The target was the protein component of ribonuclease P from Actinomycetes, part of the enzyme that trims precursor tRNA. The binder was a 65-residue helical minibinder.

Target sequence: MLDHGQRIHRSADFGAAIRRGRRVSRGGLVMHVQERIGRSEPTRCGFVVSKSVGGSVVRHRVTRQLRHLCHDHYASFAPGSIVVVRALPSAATHSFSQLSANFESILEKFRNGRPRGN

Starting binder sequence: DYEYYRRRFEELYEQYRAKGVDEEEAEDMAQRFEDYADYAEQLNEIDEEEMEEMIEEFKRAAGLI

Predicted structure:
């Protein structure tokens, strides 16, 4: 699980990442990554799981699953990044295995967006 | 109100779609607006200046102004 220092606490950081970060979408997930050059702070993750995803229990489950995935892949992000993960309604019906596969596909796309593609 | 801005954006998006031309930058901005509107819904508050800026940027990219 992400600890307190690994979570986004400022609404301005959410907004900036959504508007100006790199954006990749796969299989019911959207990820925004804003790299912040020269920052010594740890990478911070935040989640957007709106009412369109489901009721309170469903939204809490999806959020916990995404926090786990961000924790498992935390080293994939450049230090000091702001990462926002949005769940689309279809995420509510995916197994954790499906969410994990889509999350990893997003990370692969971010890696391939660098020079040299491989 | 995030719903007001969501409805305004939907109308503009329909005008853009009616042109029948796919503008990559306009599509990207529309996707980010939807992400942002979901965030505003979750927070239950909005930054009106930021919403207006996103709408203006979309209009320009979409050739509506």
């Amino acid at each position: 699980m992400l600890d307190h220092g690994q979570r986004i606490h400022r609404s301005a950081d959410f907004g900036a990442a959504i508007r100006r970060g790199r954006r990749v979408s796969r299989g019911g997930l959207v990820m925004h990554v804003q790299e912040r050059i020269g920052r010594s702070e740890p990478t911070r993750c935040g989640f957007v799981v709106s009412k369109s995803v489901g009721g309170s229990v469903v939204r809490h489950r999806v959020t916990r699953q995404l926090r786990h995935l961000c924790h498992d892949h935390y080293a994939s992000f450049a230090p000091g990044s702001i990462v926002v993960v949005r769940a689309l309604p279809s995420a509510a019906t995916h197994s954790f295995s499906q969410l994990s596969a889509n999350f990893e596909s997003i990370l692969e796309k971010f890696r391939n967006g660098r020079p040299r593609g491989n | 109100d995030y719903e007001y801005y969501r409805r305004r954006f939907e109308e503009l998006y329909e005008q853009y779609r009616a042109k029948g031309v796919d503008e990559e930058e306009a599509e990207d901005m529309a996707q980010r607006f939807e992400d942002y509107a979901d965030y505003a819904e979750q927070l239950n508050e909005i930054d009106e200046e930021e919403m207006e800026e996103m709408i203006e940027e979309f209009k320009r990219a979409a050739g509506l102004i």

The site comprised a helical stretch of the target from Ser11 to Arg20, strand residues including Arg23, His32, Phe47, Val48 and Arg86, and loop residues Gly21, Val49 and Ser50. All structures and changes in binding described here were predicted, and none was measured. Each variant carried one replacement in the binder and was compared with the baseline, the best design up to that point.

## Variant 1: Gln42→Val

With Gln42→Val, the binder was predicted to grip the target far worse. Gln42, in the binder's second helix, had hydrogen-bonded to the backbone of target Phe47 and Val49. The variant could not be placed reliably, plausibly because valine's short, nonpolar side chain cannot make those bonds.

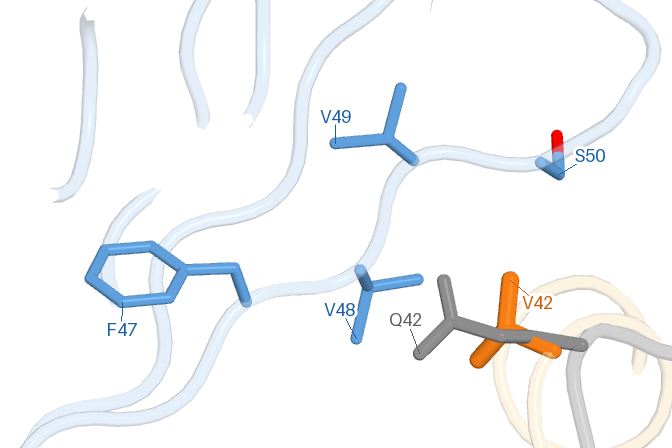
Gln42→Val beside target Phe47, Val48, Val49 and Ser50, with the old side chain in gray, the new one in orange and target residues in blue. Each close-up shows one of several predicted models, with close polar atoms joined by dashes; a bond that most other predictions lack is treated as absent in the text.

## Variant 2: Ile55→Leu

Ile55→Leu left the modelled binder about as sticky toward the target as before. Neither isomer at this third-helix position kept steady contact with the target, and the baseline was retained.

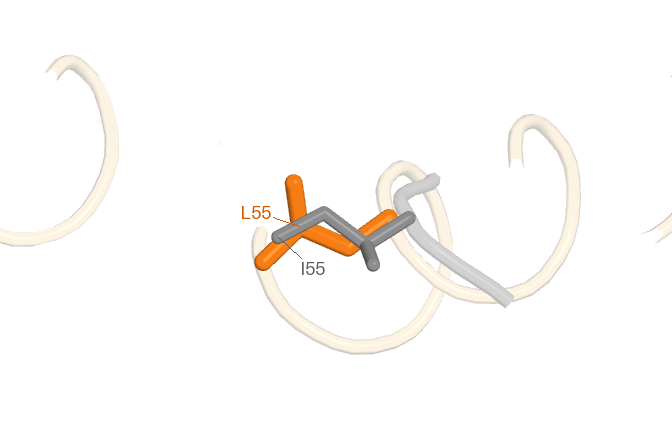
Ile55→Leu, with no target residue near enough to be drawn.

## Variant 3: Glu53→Met

With Glu53→Met, the predicted affinity fell. Glu53, in the third helix, had formed a salt bridge with target Arg19. Methionine merely rested against that arginine, and binder Glu50 ceased to pack against it. Nonpolar contact was apparently a poor substitute for a complementary charge.

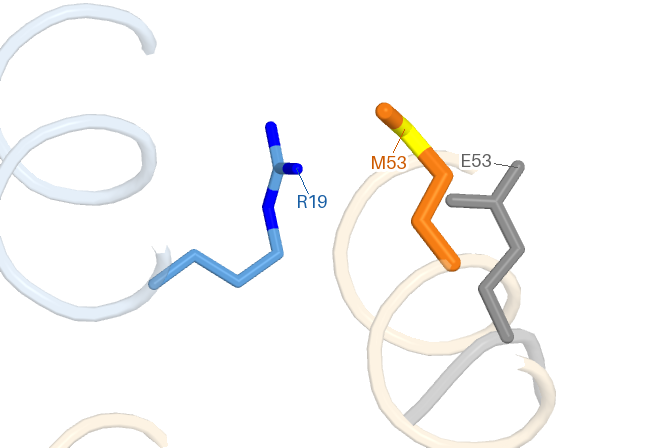
Glu53→Met beside target Arg19.

## Variant 4: Arg32→Ala

Arg32→Ala was a large regression from the baseline in computed binding. Binder Arg32, in the second helix, had hydrogen-bonded to the backbone of target Ile18, Arg19 and Gly21 while lying against Arg19 and Arg23. Alanine left the binding geometry uncertain, probably because it removed the group that capped the end of the target helix.

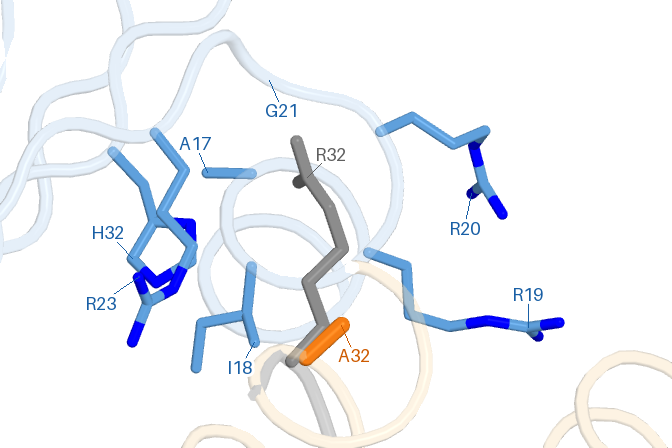
Arg32→Ala laid onto the earlier design's pose, near target Ile18, Arg19, Gly21 and Arg23.

## Variant 5: Arg32→Lys

Arg32→Lys sharply reduced predicted binding, and again no dependable arrangement emerged. Lysine preserved the positive charge but lacked arginine's broad, flat guanidinium group. Together with the alanine result, this suggested that charge alone was insufficient and that the target backbone called for arginine's spread of hydrogen-bond donors.

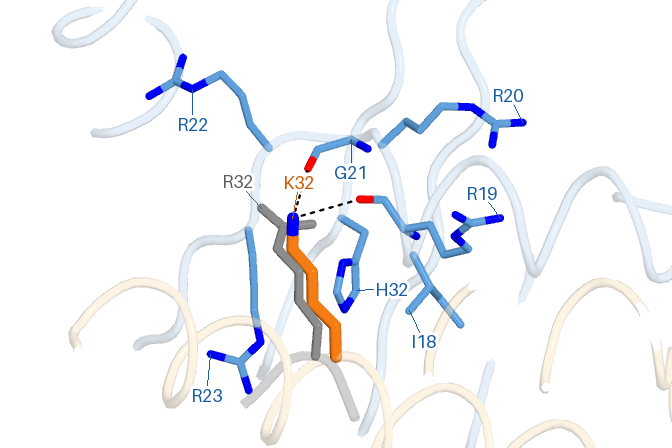
Arg32→Lys beside target Ile18, Arg19, Gly21 and Arg23.

## Variant 6: Gln42→Phe

For Gln42→Phe, binding was expected to decrease greatly relative to the baseline. The complex could not be modelled with confidence. Like valine, phenylalanine offered no polar group to the backbone of target Phe47 and Val49, and added bulk evidently did not compensate.

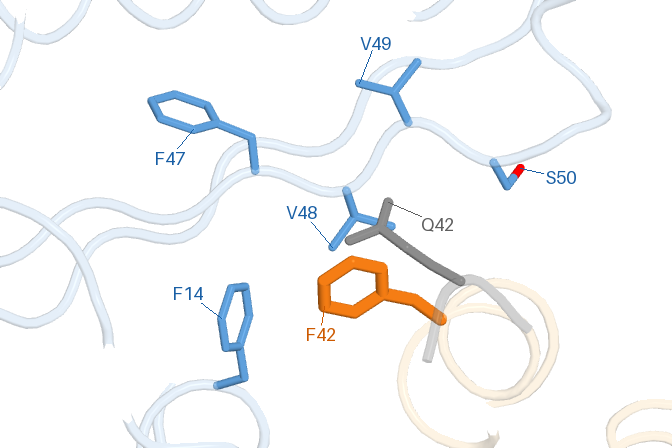
Gln42→Phe beside target Phe14, Phe47, Val48 and Val49.

## Variant 7: Gln42→Asn

With Gln42→Asn, the binder's predicted grip was weaker. Asparagine retained the amide on a chain one carbon shorter, but only grazed the target from Phe47 to Ser50 and lost the backbone hydrogen bonds. Binder Tyr36 also lost its packing against target Ile18. Position 42 thus seemed to need both an amide and glutamine's reach.

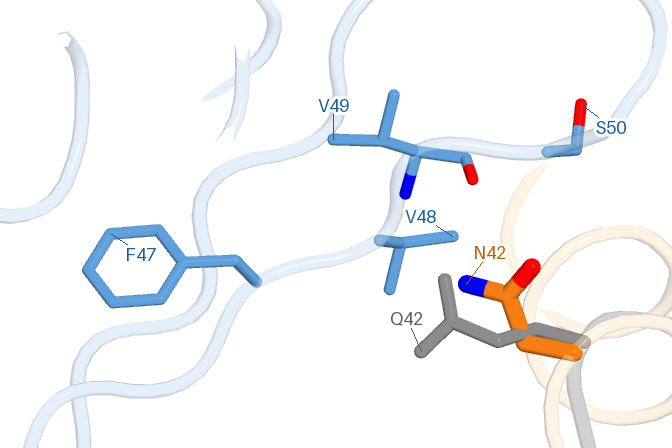
Gln42→Asn beside target Phe47, Val48, Val49 and Ser50.

## Variant 8: Tyr36→Leu

Tyr36→Leu rendered the modelled binder much less sticky, with no trustworthy placement on the target. The second-helix tyrosine had lain against target Gly15 and Ile18. Glycine leaves a shallow patch on a helix surface, which a flat ring probably covered better than branched leucine could.

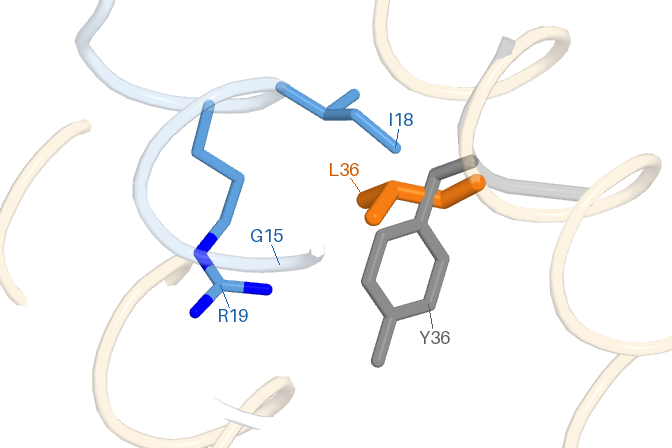
Tyr36→Leu beside target Gly15, Ile18 and Arg19.

## Variant 9: Glu41→Trp

With Glu41→Trp, the computed affinity fell steeply, and the position of the binder became uncertain. Glu41, in the second helix, had only brushed target Ser50 and Lys51, so lost contacts hardly explained the result. The large indole may have crowded this edge, or the negative charge may have helped near the lysine.

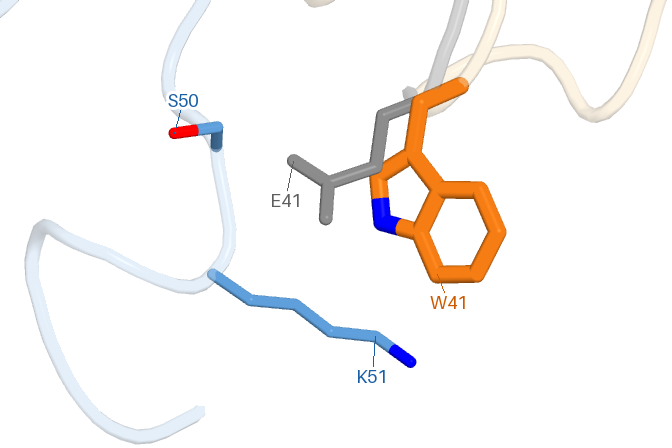
Glu41→Trp beside target Ser50 and Lys51.

## Variant 10: Tyr2→Val

Tyr2→Val was an improvement on the baseline in predicted binding. Neither residue, near the start of the first helix, made lasting contact with the target. The contacts therefore did not explain the gain, although an effect on the binder's own fold was possible. Val2 was carried forward.

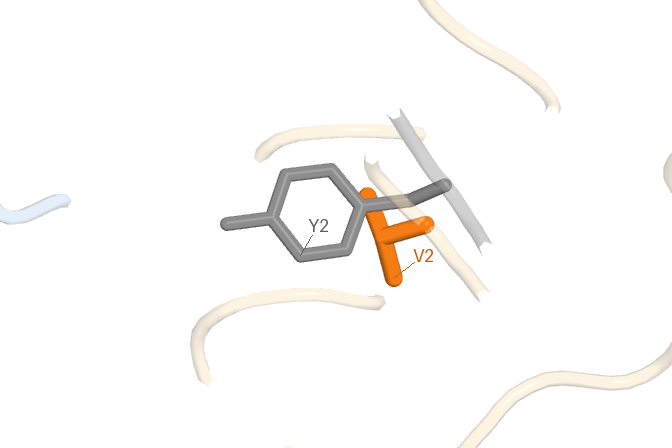
Tyr2→Val, with no target residue near enough to be drawn.

## Variant 11: Leu43→Lys

Leu43→Lys boosted computed binding. At the end of the second helix, leucine had scarcely reached target Ser11, whereas lysine packed against it. A longer, flexible chain with a water-compatible tip may have suited this polar margin better. Lys43 joined Val2 in the baseline.

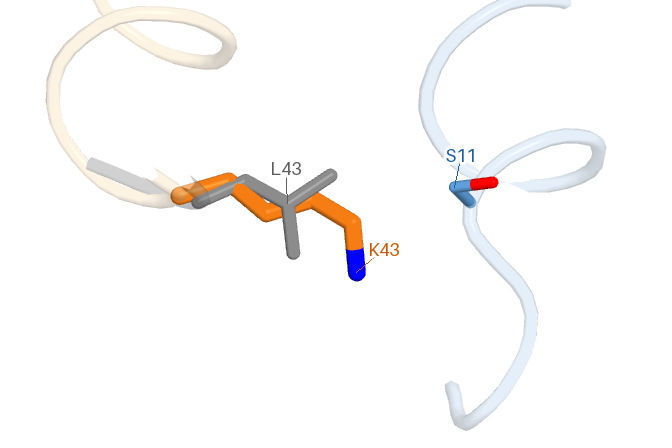
Leu43→Lys beside target Ser11.

## Variant 12: Asp28→Trp

For Asp28→Trp, binding was expected to drop far below the baseline, and no credible complex was obtained. Asp28, in the second helix, had made only glancing contact with target Arg23. As at position 41, added bulk or lost negative charge beside a basic residue could have been responsible, but the variant did not separate the two.

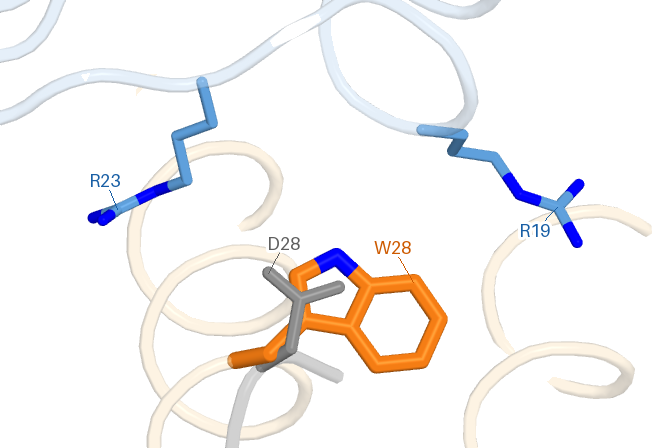
Asp28→Trp laid onto the earlier design's pose, near target Arg19 and Arg23.

## Variant 13: Tyr39→Met

With Tyr39→Met, the binder was predicted to grip the target better. Tyr39, in the second helix, had packed against target Ser11, Phe14, Ile18 and Val48. Methionine gave up Ser11 but kept the hydrophobic partners. Meanwhile, binder Tyr36 gained packing against target Arg19, and binder Glu45 gained a hydrogen bond to target Ser11. The slimmer, flexible side chain may have let the surfaces settle together more closely. Met39 was carried forward.

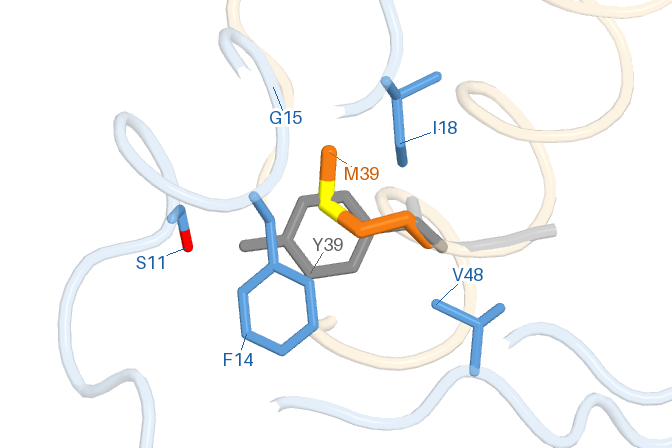
Tyr39→Met beside target Ser11, Phe14, Ile18 and Val48.

## Variant 14: Met39→Leu

Met39→Leu made the binder less sticky toward the target in the prediction. Leucine touched the same target residues, Phe14, Ile18 and Val48, but binder Tyr36 lost its contact with target Arg19. Hydrophobicity alone seemed insufficient, and unbranched methionine probably adapted to the patch better than either leucine or tyrosine. Met39 was retained.

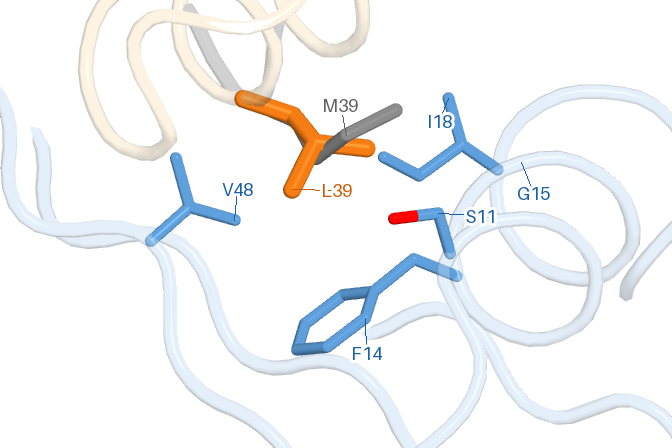
Met39→Leu beside target Phe14, Ile18 and Val48.

## Variant 15: Asp35→Asn

With Asp35→Asn, the predicted affinity fell sharply. Asp35, in the middle of the second helix, had formed salt bridges with target Arg23 and Arg86 and a hydrogen bond with target His32. Asparagine was nearly the same size yet yielded no reliable docking, which pointed to the negative charge as the essential feature.

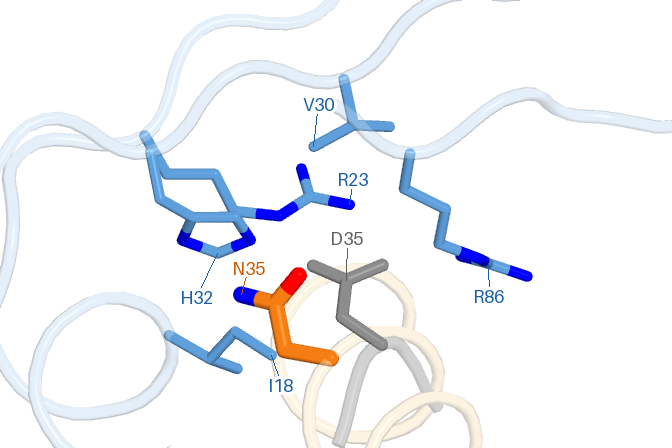
Asp35→Asn laid onto the earlier design's pose, near target Arg23, His32 and Arg86.

## Variant 16: Gln31→Tyr

Gln31→Tyr represented little change from the baseline in computed binding. The second-helix glutamine had both hydrogen-bonded to and packed against target Arg23, and tyrosine kept only the packing. Either the bond contributed little or the ring made up for it. Gln31 was retained.

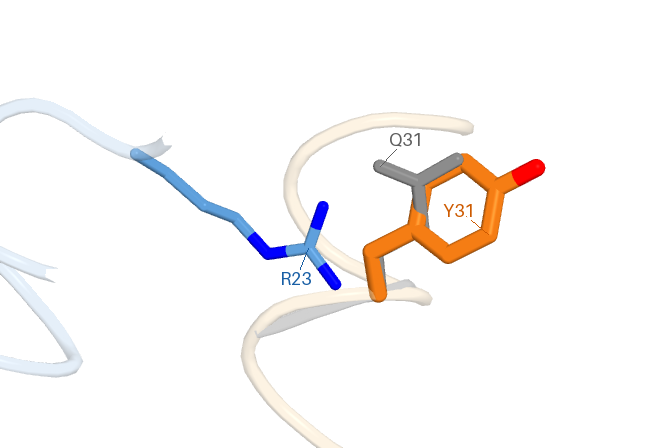
Gln31→Tyr beside target Arg23.

## Variant 17: Asp38→Asn

Asp38→Asn did not appreciably alter predicted binding. Asparagine preserved the hydrogen bond and packing with target Ser50, while the salt bridge to target Arg86 gave way to simple contact. Charge thus appeared dispensable here, unlike one helical turn away at position 35, perhaps because Asp35 was still available to Arg86. The baseline kept Asp38.

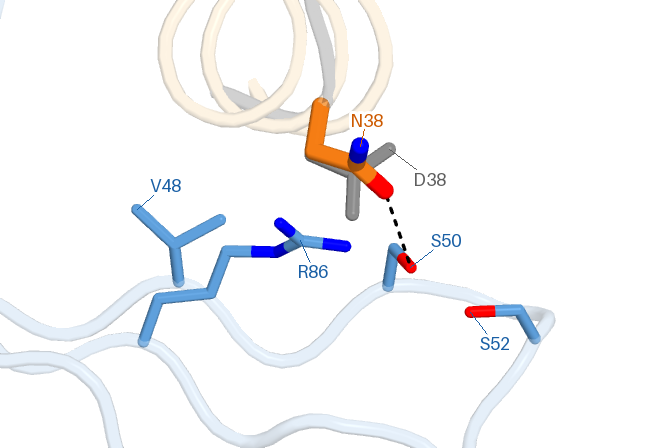
Asp38→Asn beside target Val48, Ser50 and Arg86.

## Variant 18: Asp35→Tyr

For Asp35→Tyr, binding was expected to decrease greatly, and the binder's placement was again unresolved. Like asparagine, tyrosine removed the carboxylate that had engaged target Arg23, His32 and Arg86. Its ring may also have crowded the site, although the asparagine result suggested that losing the charge was damaging enough.

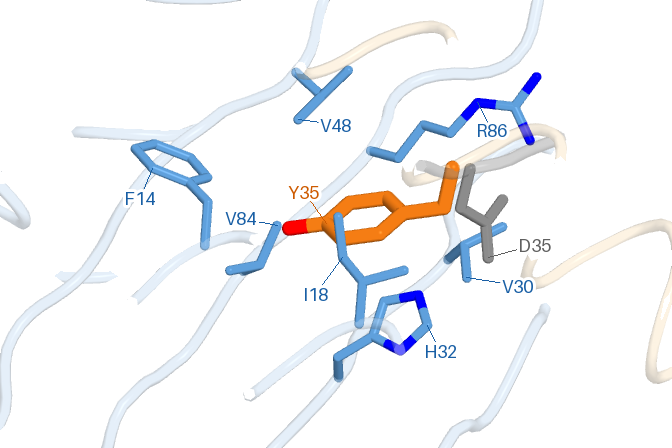
Asp35→Tyr laid onto the earlier design's pose, near target Ile18, Val30, His32 and Arg86.

## The final design and the target's preferences

The best design overall was variant 13, which combined Tyr2→Val, Leu43→Lys and Tyr39→Met. Its interface was modelled with confidence, and its predicted binding was far better than that of the starting design.

Final binder sequence: DVEYYRRRFEELYEQYRAKGVDEEEAEDMAQRFEDYADMAEQKNEIDEEEMEEMIEEFKRAAGLI

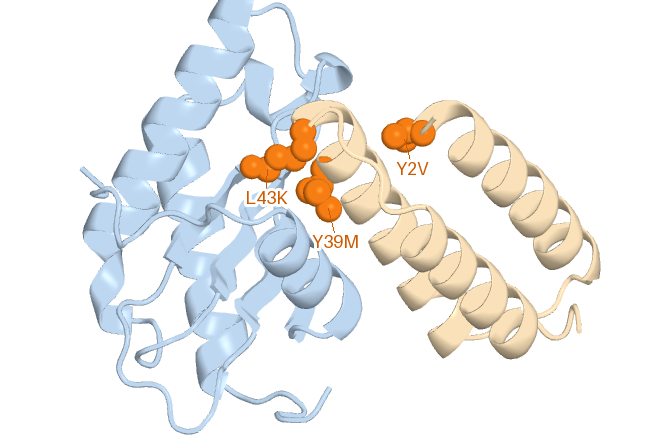
The whole final complex, with the target in pale blue, the binder in pale orange and the side chains that differ from the start as orange spheres.

The predictions favored an interface carried mainly by the binder's second helix, with precise polar anchors. These were Arg32 against the backbone of target Ile18, Arg19 and Gly21; Asp35 among target Arg23, His32 and Arg86; and Gln42 against the backbone of target Phe47 and Val49. Between them, the target's nonpolar surface preferred aromatic Tyr36 over Gly15 and flexible Met39 against Phe14, Ile18 and Val48.

At the margins, the predictions favored binder Lys43, which lay against target Phe14 in the final model, and valine at position 2, away from the interface. They also favored a negative charge at position 53, which paired with target Arg19 alongside the untested Glu50 and Glu57. Positions 31, 38 and 55 tolerated the replacements tried.

The changes to avoid, according to the predictions, were leucine at 36 or 39, tryptophan in place of the peripheral acids at 28 and 41, and any of the tested departures from the anchors, even the conservative Arg32→Lys, Asp35→Asn and Gln42→Asn.